# An antibody Fv against a helix-turn-helix protein

The target is a helix-turn-helix protein from Xanthobacteraceae, possibly a single domain of it: MQFPPVSVRQIAAACALLGLTRSELSARAGVEDAILAGLDRAPPDDILIETLRQTLEAAGVDFIDGGAPGVRLRPPPEGLRADQLNASNDG

The starting antibody Fv has these heavy-chain (HC) and light-chain (LC) variable domains: VH: QVQLVQSGAEVKKPGSSVKVSCKASGGTFRNLDISWVRQAPGQGLEWMGGIFIISGVTNYAQKFQGRVTITADESTSTAYMELSSLRSEDTAVYYCARERFLGPSGSALDVWGQGTMVTVSS VL: QSVLTQPPSVSGAPGQRVTISCTGGNSNIGADSAIHWYQQLPGAAPKLLIYGNDKRRSGVPDRFSGSQSGTSASLAITGLQADDEADYYCQSYDSSRRLFFFGGGTQLTVL

Predicted starting complex, target first:
Amino acid sequence: MQFPPVSVRQIAAACALLGLTRSELSARAGVEDAILAGLDRAPPDDILIETLRQTLEAAGVDFIDGGAPGVRLRPPPEGLRADQLNASNDG
Amino acid sequence: QVQLVQSGAEVKKPGSSVKVSCKASGGTFRNLDISWVRQAPGQGLEWMGGIFIISGVTNYAQKFQGRVTITADESTSTAYMELSSLRSEDTAVYYCARERFLGPSGSALDVWGQGTMVTVSS
Amino acid sequence: QSVLTQPPSVSGAPGQRVTISCTGGNSNIGADSAIHWYQQLPGAAPKLLIYGNDKRRSGVPDRFSGSQSGTSASLAITGLQADDEADYYCQSYDSSRRLFFFGGGTQLTVL
């Protein structure tokens, strides 16, 4: 399965929305800080971009593809009342 | 609504190892960040280390560096903590907990397992 | 070594207000991070009670509140109830080292 590529600008926006510093992204993704510092200067390879996309999605964003690219904070799980929500059997 | 269910109590001899499991349900396992925290009887909470499951990156408190190994198995939705070279001072309840990133506020532990008692005795 | 200091115990009568302090030094990372609070009832796992200094988790009564000033944070409990008898922990996070630091804990007794 292949995801649409995200841009360096979408990655930066995701970090801003999450309040995630470059150091925190480095630690979470297992990517050296110096590599992240250089993202704006040269196009990163596809493996690096996919690593960063996965890391940021796990941290709580959705990347929006298509003609109007963007990023949004992932909404919390649907906040149904207990009488409407039974998937977890939490009673 | 993530739930964490841990393996049962263990009794171990000094010098051996213990591996405690933490099975997650109710969420997307690979998106979880899991910490391990222990509590000796009558004592406070002590953070041991954690894992970002998506990347496999781990980090450990200095006190446990070299003795603790934290892993995750996506196929079973289970995280593990293994503590080696056990001593009587390692007798404690061991908890797994989900790390929640809160931006500039840092991270907190917002979902906890029920705890696993590990007793180390001769 | 804990970098967050809590009183070992506090007590109050039912209906009263108590506060539990959590104080860090210059090296406590608390200047860059919020304080989170946990309640641990006897025999139970800890539960996150207050996060981000002053935000209550869903289901936490309004009589629990948090505040922060400088290198110090406080958990206040008003309308004290017997069921509030528990250990309370503050926690900070060092994002540069990815380390969690817990205070030593405060045993709340309701008399």

The site spans three stretches of the target: Leu18 to Gly30, a helical segment from Gln54 to Ala59, and the proline-rich run from Arg74 to Arg81. Residues are numbered sequentially along each chain, without an antibody numbering scheme.

Every structure and outcome here comes from calculation, and none has been measured in an assay. The starting design has no reliably predicted pose, and each round is compared with the best design so far.

## The heavy-chain loops and CDR-L3

Round 1. What does HC Ser107Glu, in CDR-H3, do to the starting design?

Prediction: The effect is negative. The swap replaces a small polar side chain with a longer, charged one. Neither version settles into a dependable pose, so contacts cannot explain the decline, and Ser107 stays.

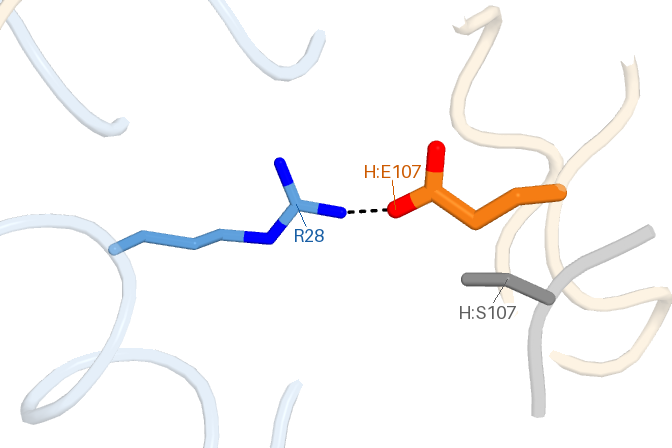
HC Ser107Glu is shown with target Arg28; in the close-ups the old side chain is gray, the new one orange and the target's residues blue. Here and below, any dashes link polar atoms that lie close in one sampled model; the text goes by what most predictions agree on, which may be fewer bonds.

Round 2. How does HC Ile54Tyr fare in CDR-H2?

Prediction: The calculation disfavors it. An aromatic ring offers more surface than isoleucine, but the pose is uncertain both before and after, leaving no structural explanation. Ile54 is retained.

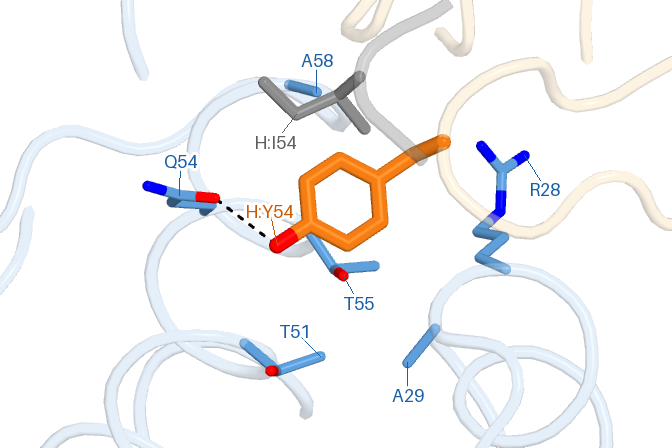
HC Ile54Tyr is shown with target Arg28, Ala29, Gln54, Thr55 and Ala58.

Round 3. What follows from combining HC Arg100Tyr in CDR-H3 with LC Arg98Tyr in CDR-L3?

Prediction: The effect is strongly positive, and both swaps are carried forward. A defined pose now appears, with HC Tyr100 lying against target Pro76, Pro77 and Leu80. LC Tyr98 makes no consistent contact.

Aromatic faces pack well against proline rings, and leucine extends this nonpolar patch. That makes HC Tyr100 a plausible source of the gain, although this round cannot separate the two swaps.

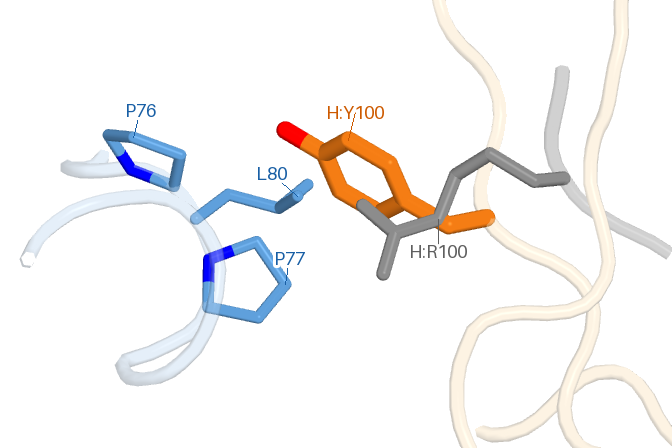
HC Arg100Tyr is shown with target Pro76, Pro77 and Leu80.

Round 4. What is the effect of HC Asp33Glu, in CDR-H1?

Prediction: It is strongly disfavored, and Asp33 stays. The aspartate forms a salt bridge with target Arg28, whereas the glutamate design has no trustworthy pose. Since the charge is unchanged, the extra methylene probably fits poorly here.

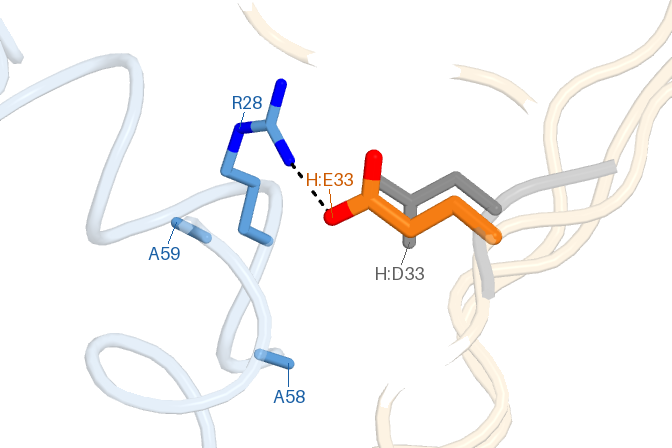
HC Asp33Glu is shown with target Arg28, Ala58 and Ala59.

Round 5. How do HC Val57Thr, in CDR-H2, and HC Tyr100Met fare together?

Prediction: Their effect is strongly negative, and neither is kept. Val57 grazes the target from Ala27 to Gly30, while Tyr100 covers the proline patch. After the swaps, the pose becomes uncertain. Threonine adds polarity and methionine gives up a flat ring, and either change could be responsible.

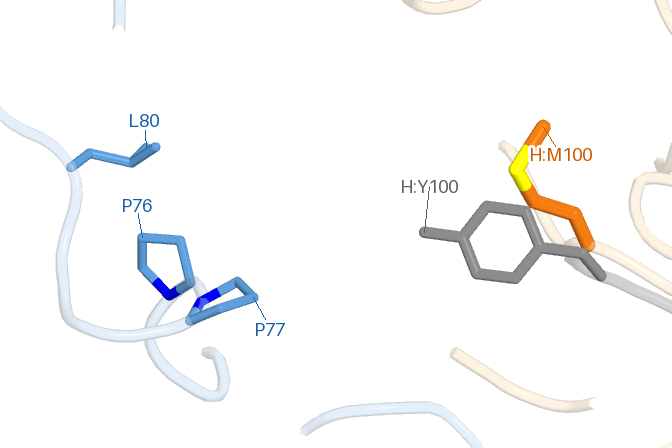
HC Tyr100Met is shown with target Pro76, Pro77 and Leu80.

## The light-chain loops and the base of CDR-H3

Round 6. What happens with LC Tyr93Gln, in CDR-L3?

Prediction: The calculation favors it, and Gln93 joins the best design so far. Neither side chain touches the target consistently. However, nearby LC Arg97 now packs against target Glu24 and forms a salt bridge with it. The benefit may be indirect, with the smaller, more flexible glutamine letting the loop present its arginine to the acid.

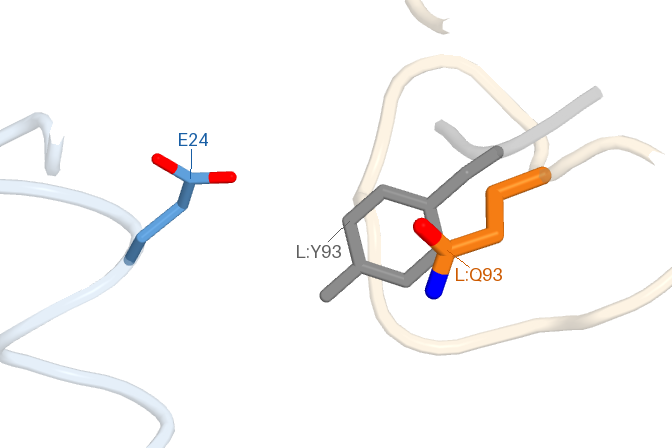
LC Tyr93Gln is shown with target Glu24.

Round 7. What comes of pairing HC Leu109Met in CDR-H3 with LC Arg57Thr in CDR-L2?

Prediction: The effect is positive, so both are adopted. HC position 109 has no lasting target contact in either form. LC Arg57 rests on target Gly79, while the shorter threonine only brushes Gly79 and Leu80.

Elsewhere, the hydrogen bond from LC Tyr51 moves from the backbone of target Arg81 to that of Leu80, and HC Gln1 leaves target Glu78. This stretch of the target may sit more comfortably as a result, but neither swap can be credited alone.

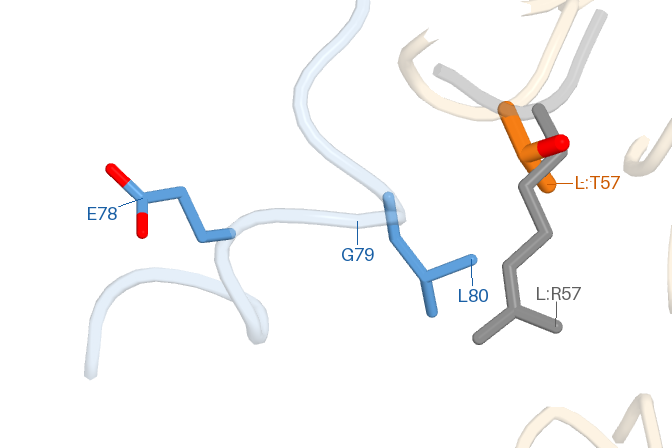
LC Arg57Thr is shown with target Glu78, Gly79 and Leu80.

## CDR-H2 and the neighboring heavy-chain loops

Round 8. How does the design respond to HC Val57Tyr?

Prediction: The swap is disfavored. Valine lightly touches target Ala27, Arg28 and Gly30, whereas tyrosine packs against Ala27 alone. HC Pro104 gains contact with target Gly19, but HC Ile54 loses target Thr55. The larger ring may nudge CDR-H2 out of position.

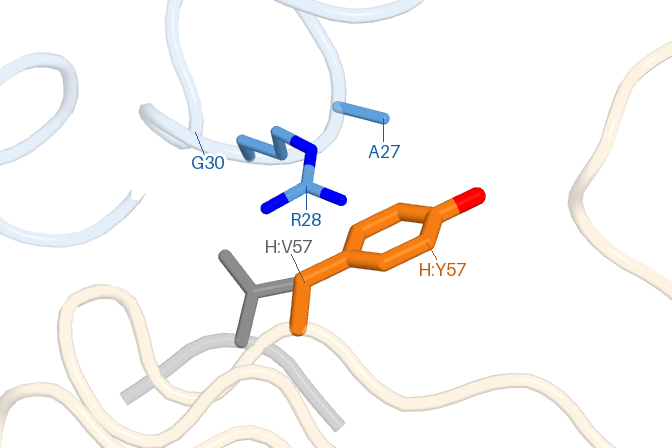
HC Val57Tyr is shown with target Ala27, Arg28 and Gly30.

Round 9. What about HC Val57Ala?

Prediction: This effect is also negative, and Val57 stays. Alanine keeps the same glancing contacts, and HC Phe52 gains packing against target Ala27, so the contacts do not explain the loss. With both a larger and a smaller residue disfavored, valine's intermediate size may suit the loop itself.

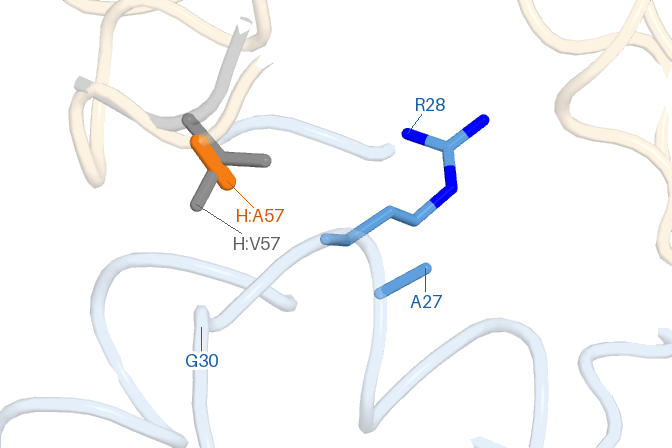
HC Val57Ala is shown with target Ala27, Arg28 and Gly30.

Round 10. What do HC Asp33Glu and HC Tyr100Phe do in combination?

Prediction: The calculation strongly disfavors the pair, and both are dropped. Glu33 keeps the salt bridge to target Arg28, and Phe100 still covers target Pro76, Pro77 and Leu80. Yet HC Ile54 loses target Thr55 and Ala58, while HC Phe52 picks up target Ala27.

The longer acid may preserve its bridge at the expense of neighboring packing. Asp33Glu is costly by itself in round 4, so this result says little about whether Tyr100 needs its hydroxyl.

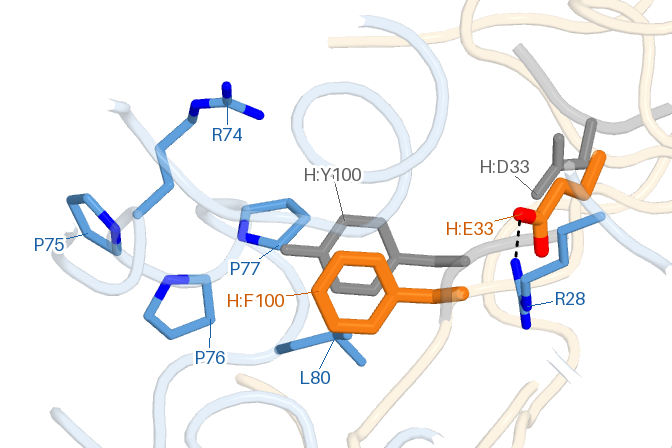
HC Tyr100Phe and HC Asp33Glu are shown with target Arg28, Pro76, Pro77 and Leu80.

Round 11. How does HC Val57Arg fare alongside HC Tyr100Asn?

Prediction: A large negative effect rules out the pair. Arg57 packs against target Ala27 in place of valine's wider, lighter touch. Asn100 holds target Pro77 but gives up Pro76 and Leu80, while LC Tyr98 gains contact with target Glu24. A small amide covers the nonpolar patch poorly, which likely contributes, though the arginine may also carry a cost.

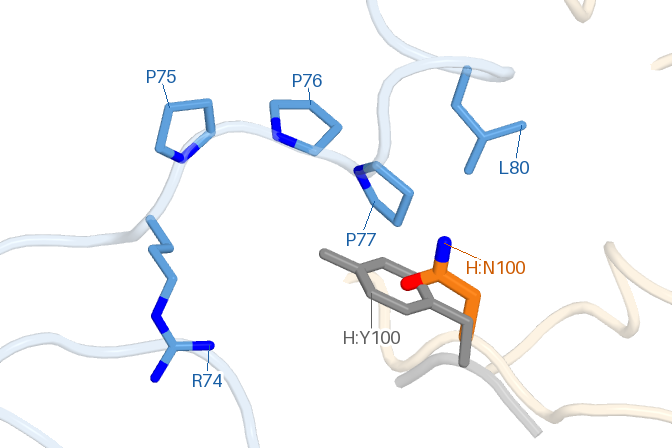
HC Tyr100Asn is shown with target Arg74, Pro75, Pro76, Pro77 and Leu80.

## CDR-H3, the light-chain framework and CDR-L2

Round 12. What results from HC Phe101Met in CDR-H3 together with the framework swap LC Tyr51Asn?

Prediction: They are strongly disfavored, and neither is retained. HC Phe101 lies against target Leu18, Leu20 and Arg28, and methionine keeps the leucines but loses the arginine. LC Tyr51 both packs against target Leu80 and hydrogen-bonds to its backbone, whereas asparagine scarcely reaches it. Each swap removes an aromatic ring and some of its contacts, so their shares of the loss are unknown.

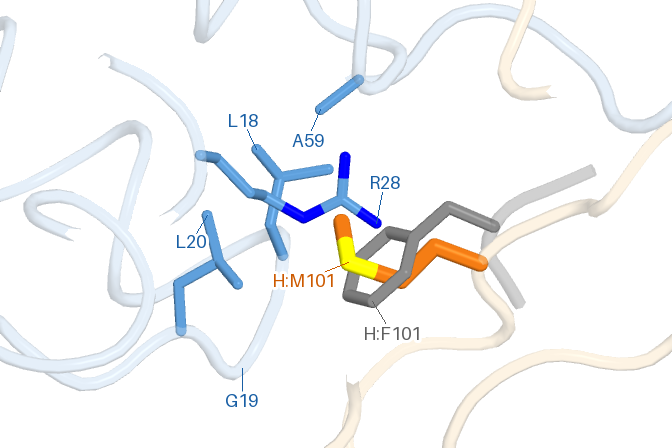
HC Phe101Met is shown with target Leu18, Gly19, Leu20, Arg28 and Ala59.

Round 13. What does LC Tyr51Lys do by itself?

Prediction: Its effect is strongly negative, and Tyr51 stays. Lysine loses the packing and hydrogen bond at target Leu80 and merely skims target Gln84. The pose shifts, with HC Tyr100 coming off target Pro76, Pro77 and Leu80, although HC Pro104 gains target Gly19.

This suggests that LC Tyr51 holds the target's Leu80 segment where HC Tyr100 can also reach it. A framework residue can thus help organize the interface.

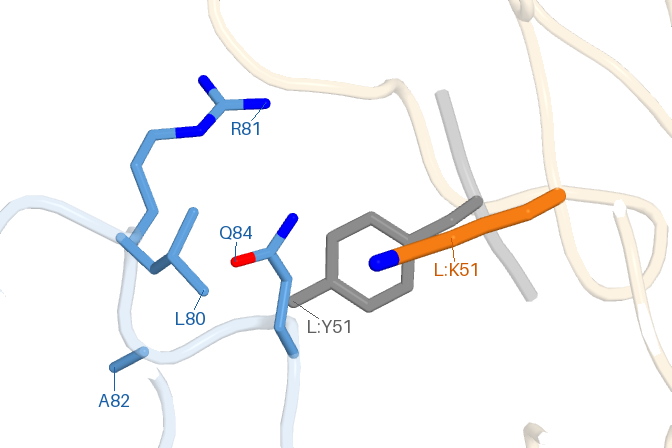
LC Tyr51Lys is shown with target Leu80, Arg81, Ala82 and Gln84.

Round 14. How do HC Tyr100Glu and LC Lys55Tyr, in CDR-L2, perform together?

Prediction: The calculation disfavors them, so both are discarded. HC Glu100 keeps target Pro77 and Leu80 but loses Pro76. LC position 55 has no stable target contact with either residue. Glutamate's methylenes may replace part of the ring's packing while its charge suits the patch less well, but the light-chain swap could matter too.

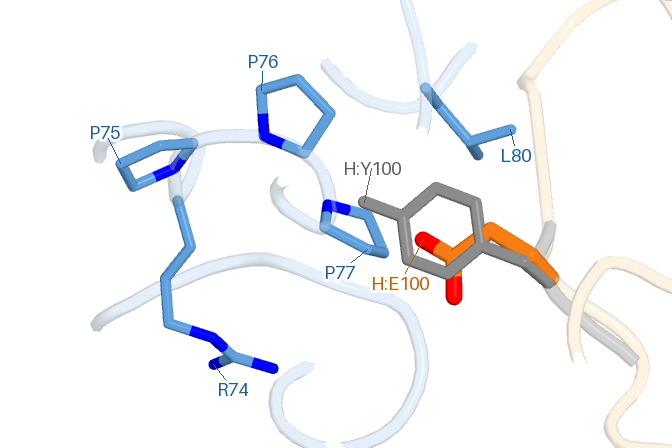
HC Tyr100Glu is shown with target Arg74, Pro75, Pro76, Pro77 and Leu80.

## CDR-H1 and the CDR3 loops

Round 15. What is the outcome of HC Asn31Thr, in CDR-H1?

Prediction: The effect is negative, and Asn31 remains. Both side chains pack against target Ala58. The variant even adds a hydrogen bond from HC Arg30 to target Gln54, and packing between HC Pro104 and target Gly19. These contacts do not account for the decline.

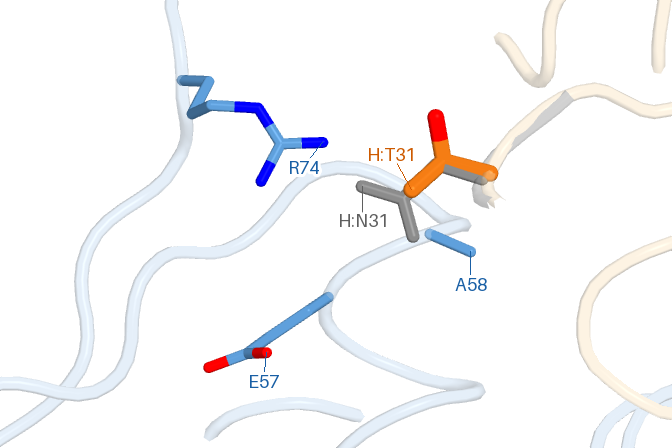
HC Asn31Thr is shown with target Glu57, Ala58 and Arg74.

Round 16. What happens when LC Tyr98Arg restores the starting residue?

Prediction: The swap is favored and carried forward. By this stage LC Tyr98 packs against target Ala27, and arginine does the same. A positive charge near target Glu24 might help, though no new salt bridge appears. The result also suggests that HC Tyr100 supplies the gain in round 3, with the caveat that the design has changed since then.

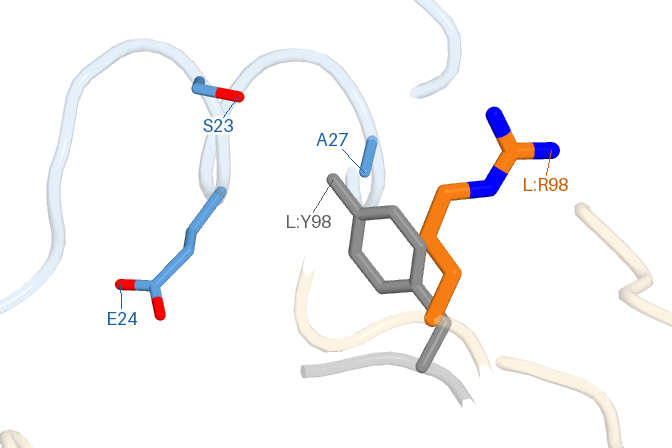
LC Tyr98Arg is shown with target Ser23, Glu24 and Ala27.

Round 17. How does HC Ser107Asn fare?

Prediction: It is disfavored, and Ser107 stays. Serine only grazes target Arg28, while asparagine hydrogen-bonds to it, so the contacts alone would suggest a gain. Glutamate is also disfavored here, albeit in a design with an uncertain pose. Both results would fit a preference for a small side chain.

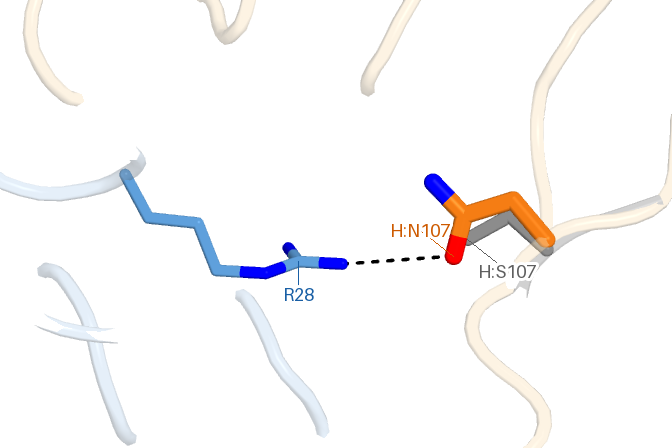
HC Ser107Asn is shown with target Arg28.

Round 18. What does HC Ala108Ile do in CDR-H3?

Prediction: The effect is essentially neutral, and Ala108 is kept. Alanine makes no regular target contact, whereas isoleucine reaches target Leu80. HC Tyr100 and LC Tyr51 already pack against that leucine, so further nonpolar contact may add little.

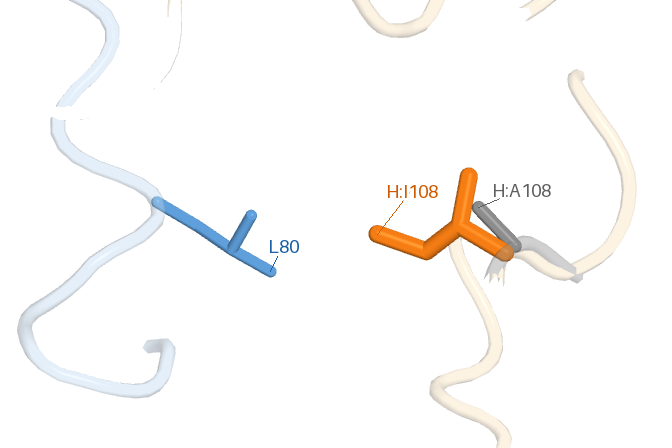
HC Ala108Ile is shown with target Leu80.

## The whole interface

The best design overall is the one from round 16: VH: QVQLVQSGAEVKKPGSSVKVSCKASGGTFRNLDISWVRQAPGQGLEWMGGIFIISGVTNYAQKFQGRVTITADESTSTAYMELSSLRSEDTAVYYCAREYFLGPSGSAMDVWGQGTMVTVSS VL: QSVLTQPPSVSGAPGQRVTISCTGGNSNIGADSAIHWYQQLPGAAPKLLIYGNDKRTSGVPDRFSGSQSGTSASLAITGLQADDEADYYCQSQDSSRRLFFFGGGTQLTVL

It differs from the start by HC Arg100Tyr, HC Leu109Met, LC Arg57Thr and LC Tyr93Gln. The calculation favors it by a wide margin and models its interface with confidence.

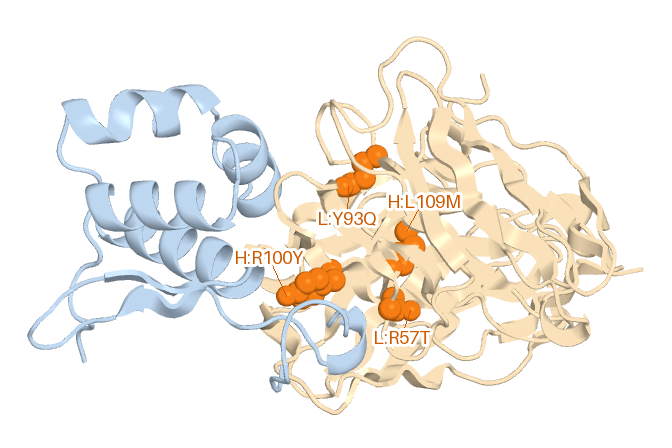
The whole final complex is shown with the target in pale blue, the binder in pale orange and the side chains that differ from the start as orange spheres.

## What this target wants from a binder

Around target Pro76, Pro77 and Leu80, the predictions favor aromatic packing. HC Tyr100 covers this patch, and every design that replaces it fares worse, though always with a second swap present. LC Tyr51 supplies both a ring against Leu80 and a hydrogen bond to its backbone. Beside it, the small polar LC Ser58 hydrogen-bonds to the backbone of target Glu78 and Gly79.

At target Arg28, the predictions favor a short acid, HC Asp33, accompanied by the rings of HC Phe52 and Phe101 and a backbone hydrogen bond from HC Ser55. Phe101 also covers target Leu18 and Leu20, and HC Pro104 rests on target Gly19. The target's Gln54 to Ala58 segment is met by nonpolar HC Ile54, with HC Asn31 against Ala58.

Near target Glu24 and Ala27, the favored design presents positive side chains: LC Arg97 forms the salt bridge and LC Arg98 packs against the alanine. Glutamine at LC position 93 appears to support this arrangement indirectly.

The predictions argue against lengthening HC Asp33, putting lysine in place of LC Tyr51, enlarging HC Ser107, changing HC Asn31 to threonine, or moving HC Val57 to a much larger or smaller residue. They also caution against judging a swap by its new contacts alone, since an added hydrogen bond or packing contact can accompany a neutral or negative predicted effect.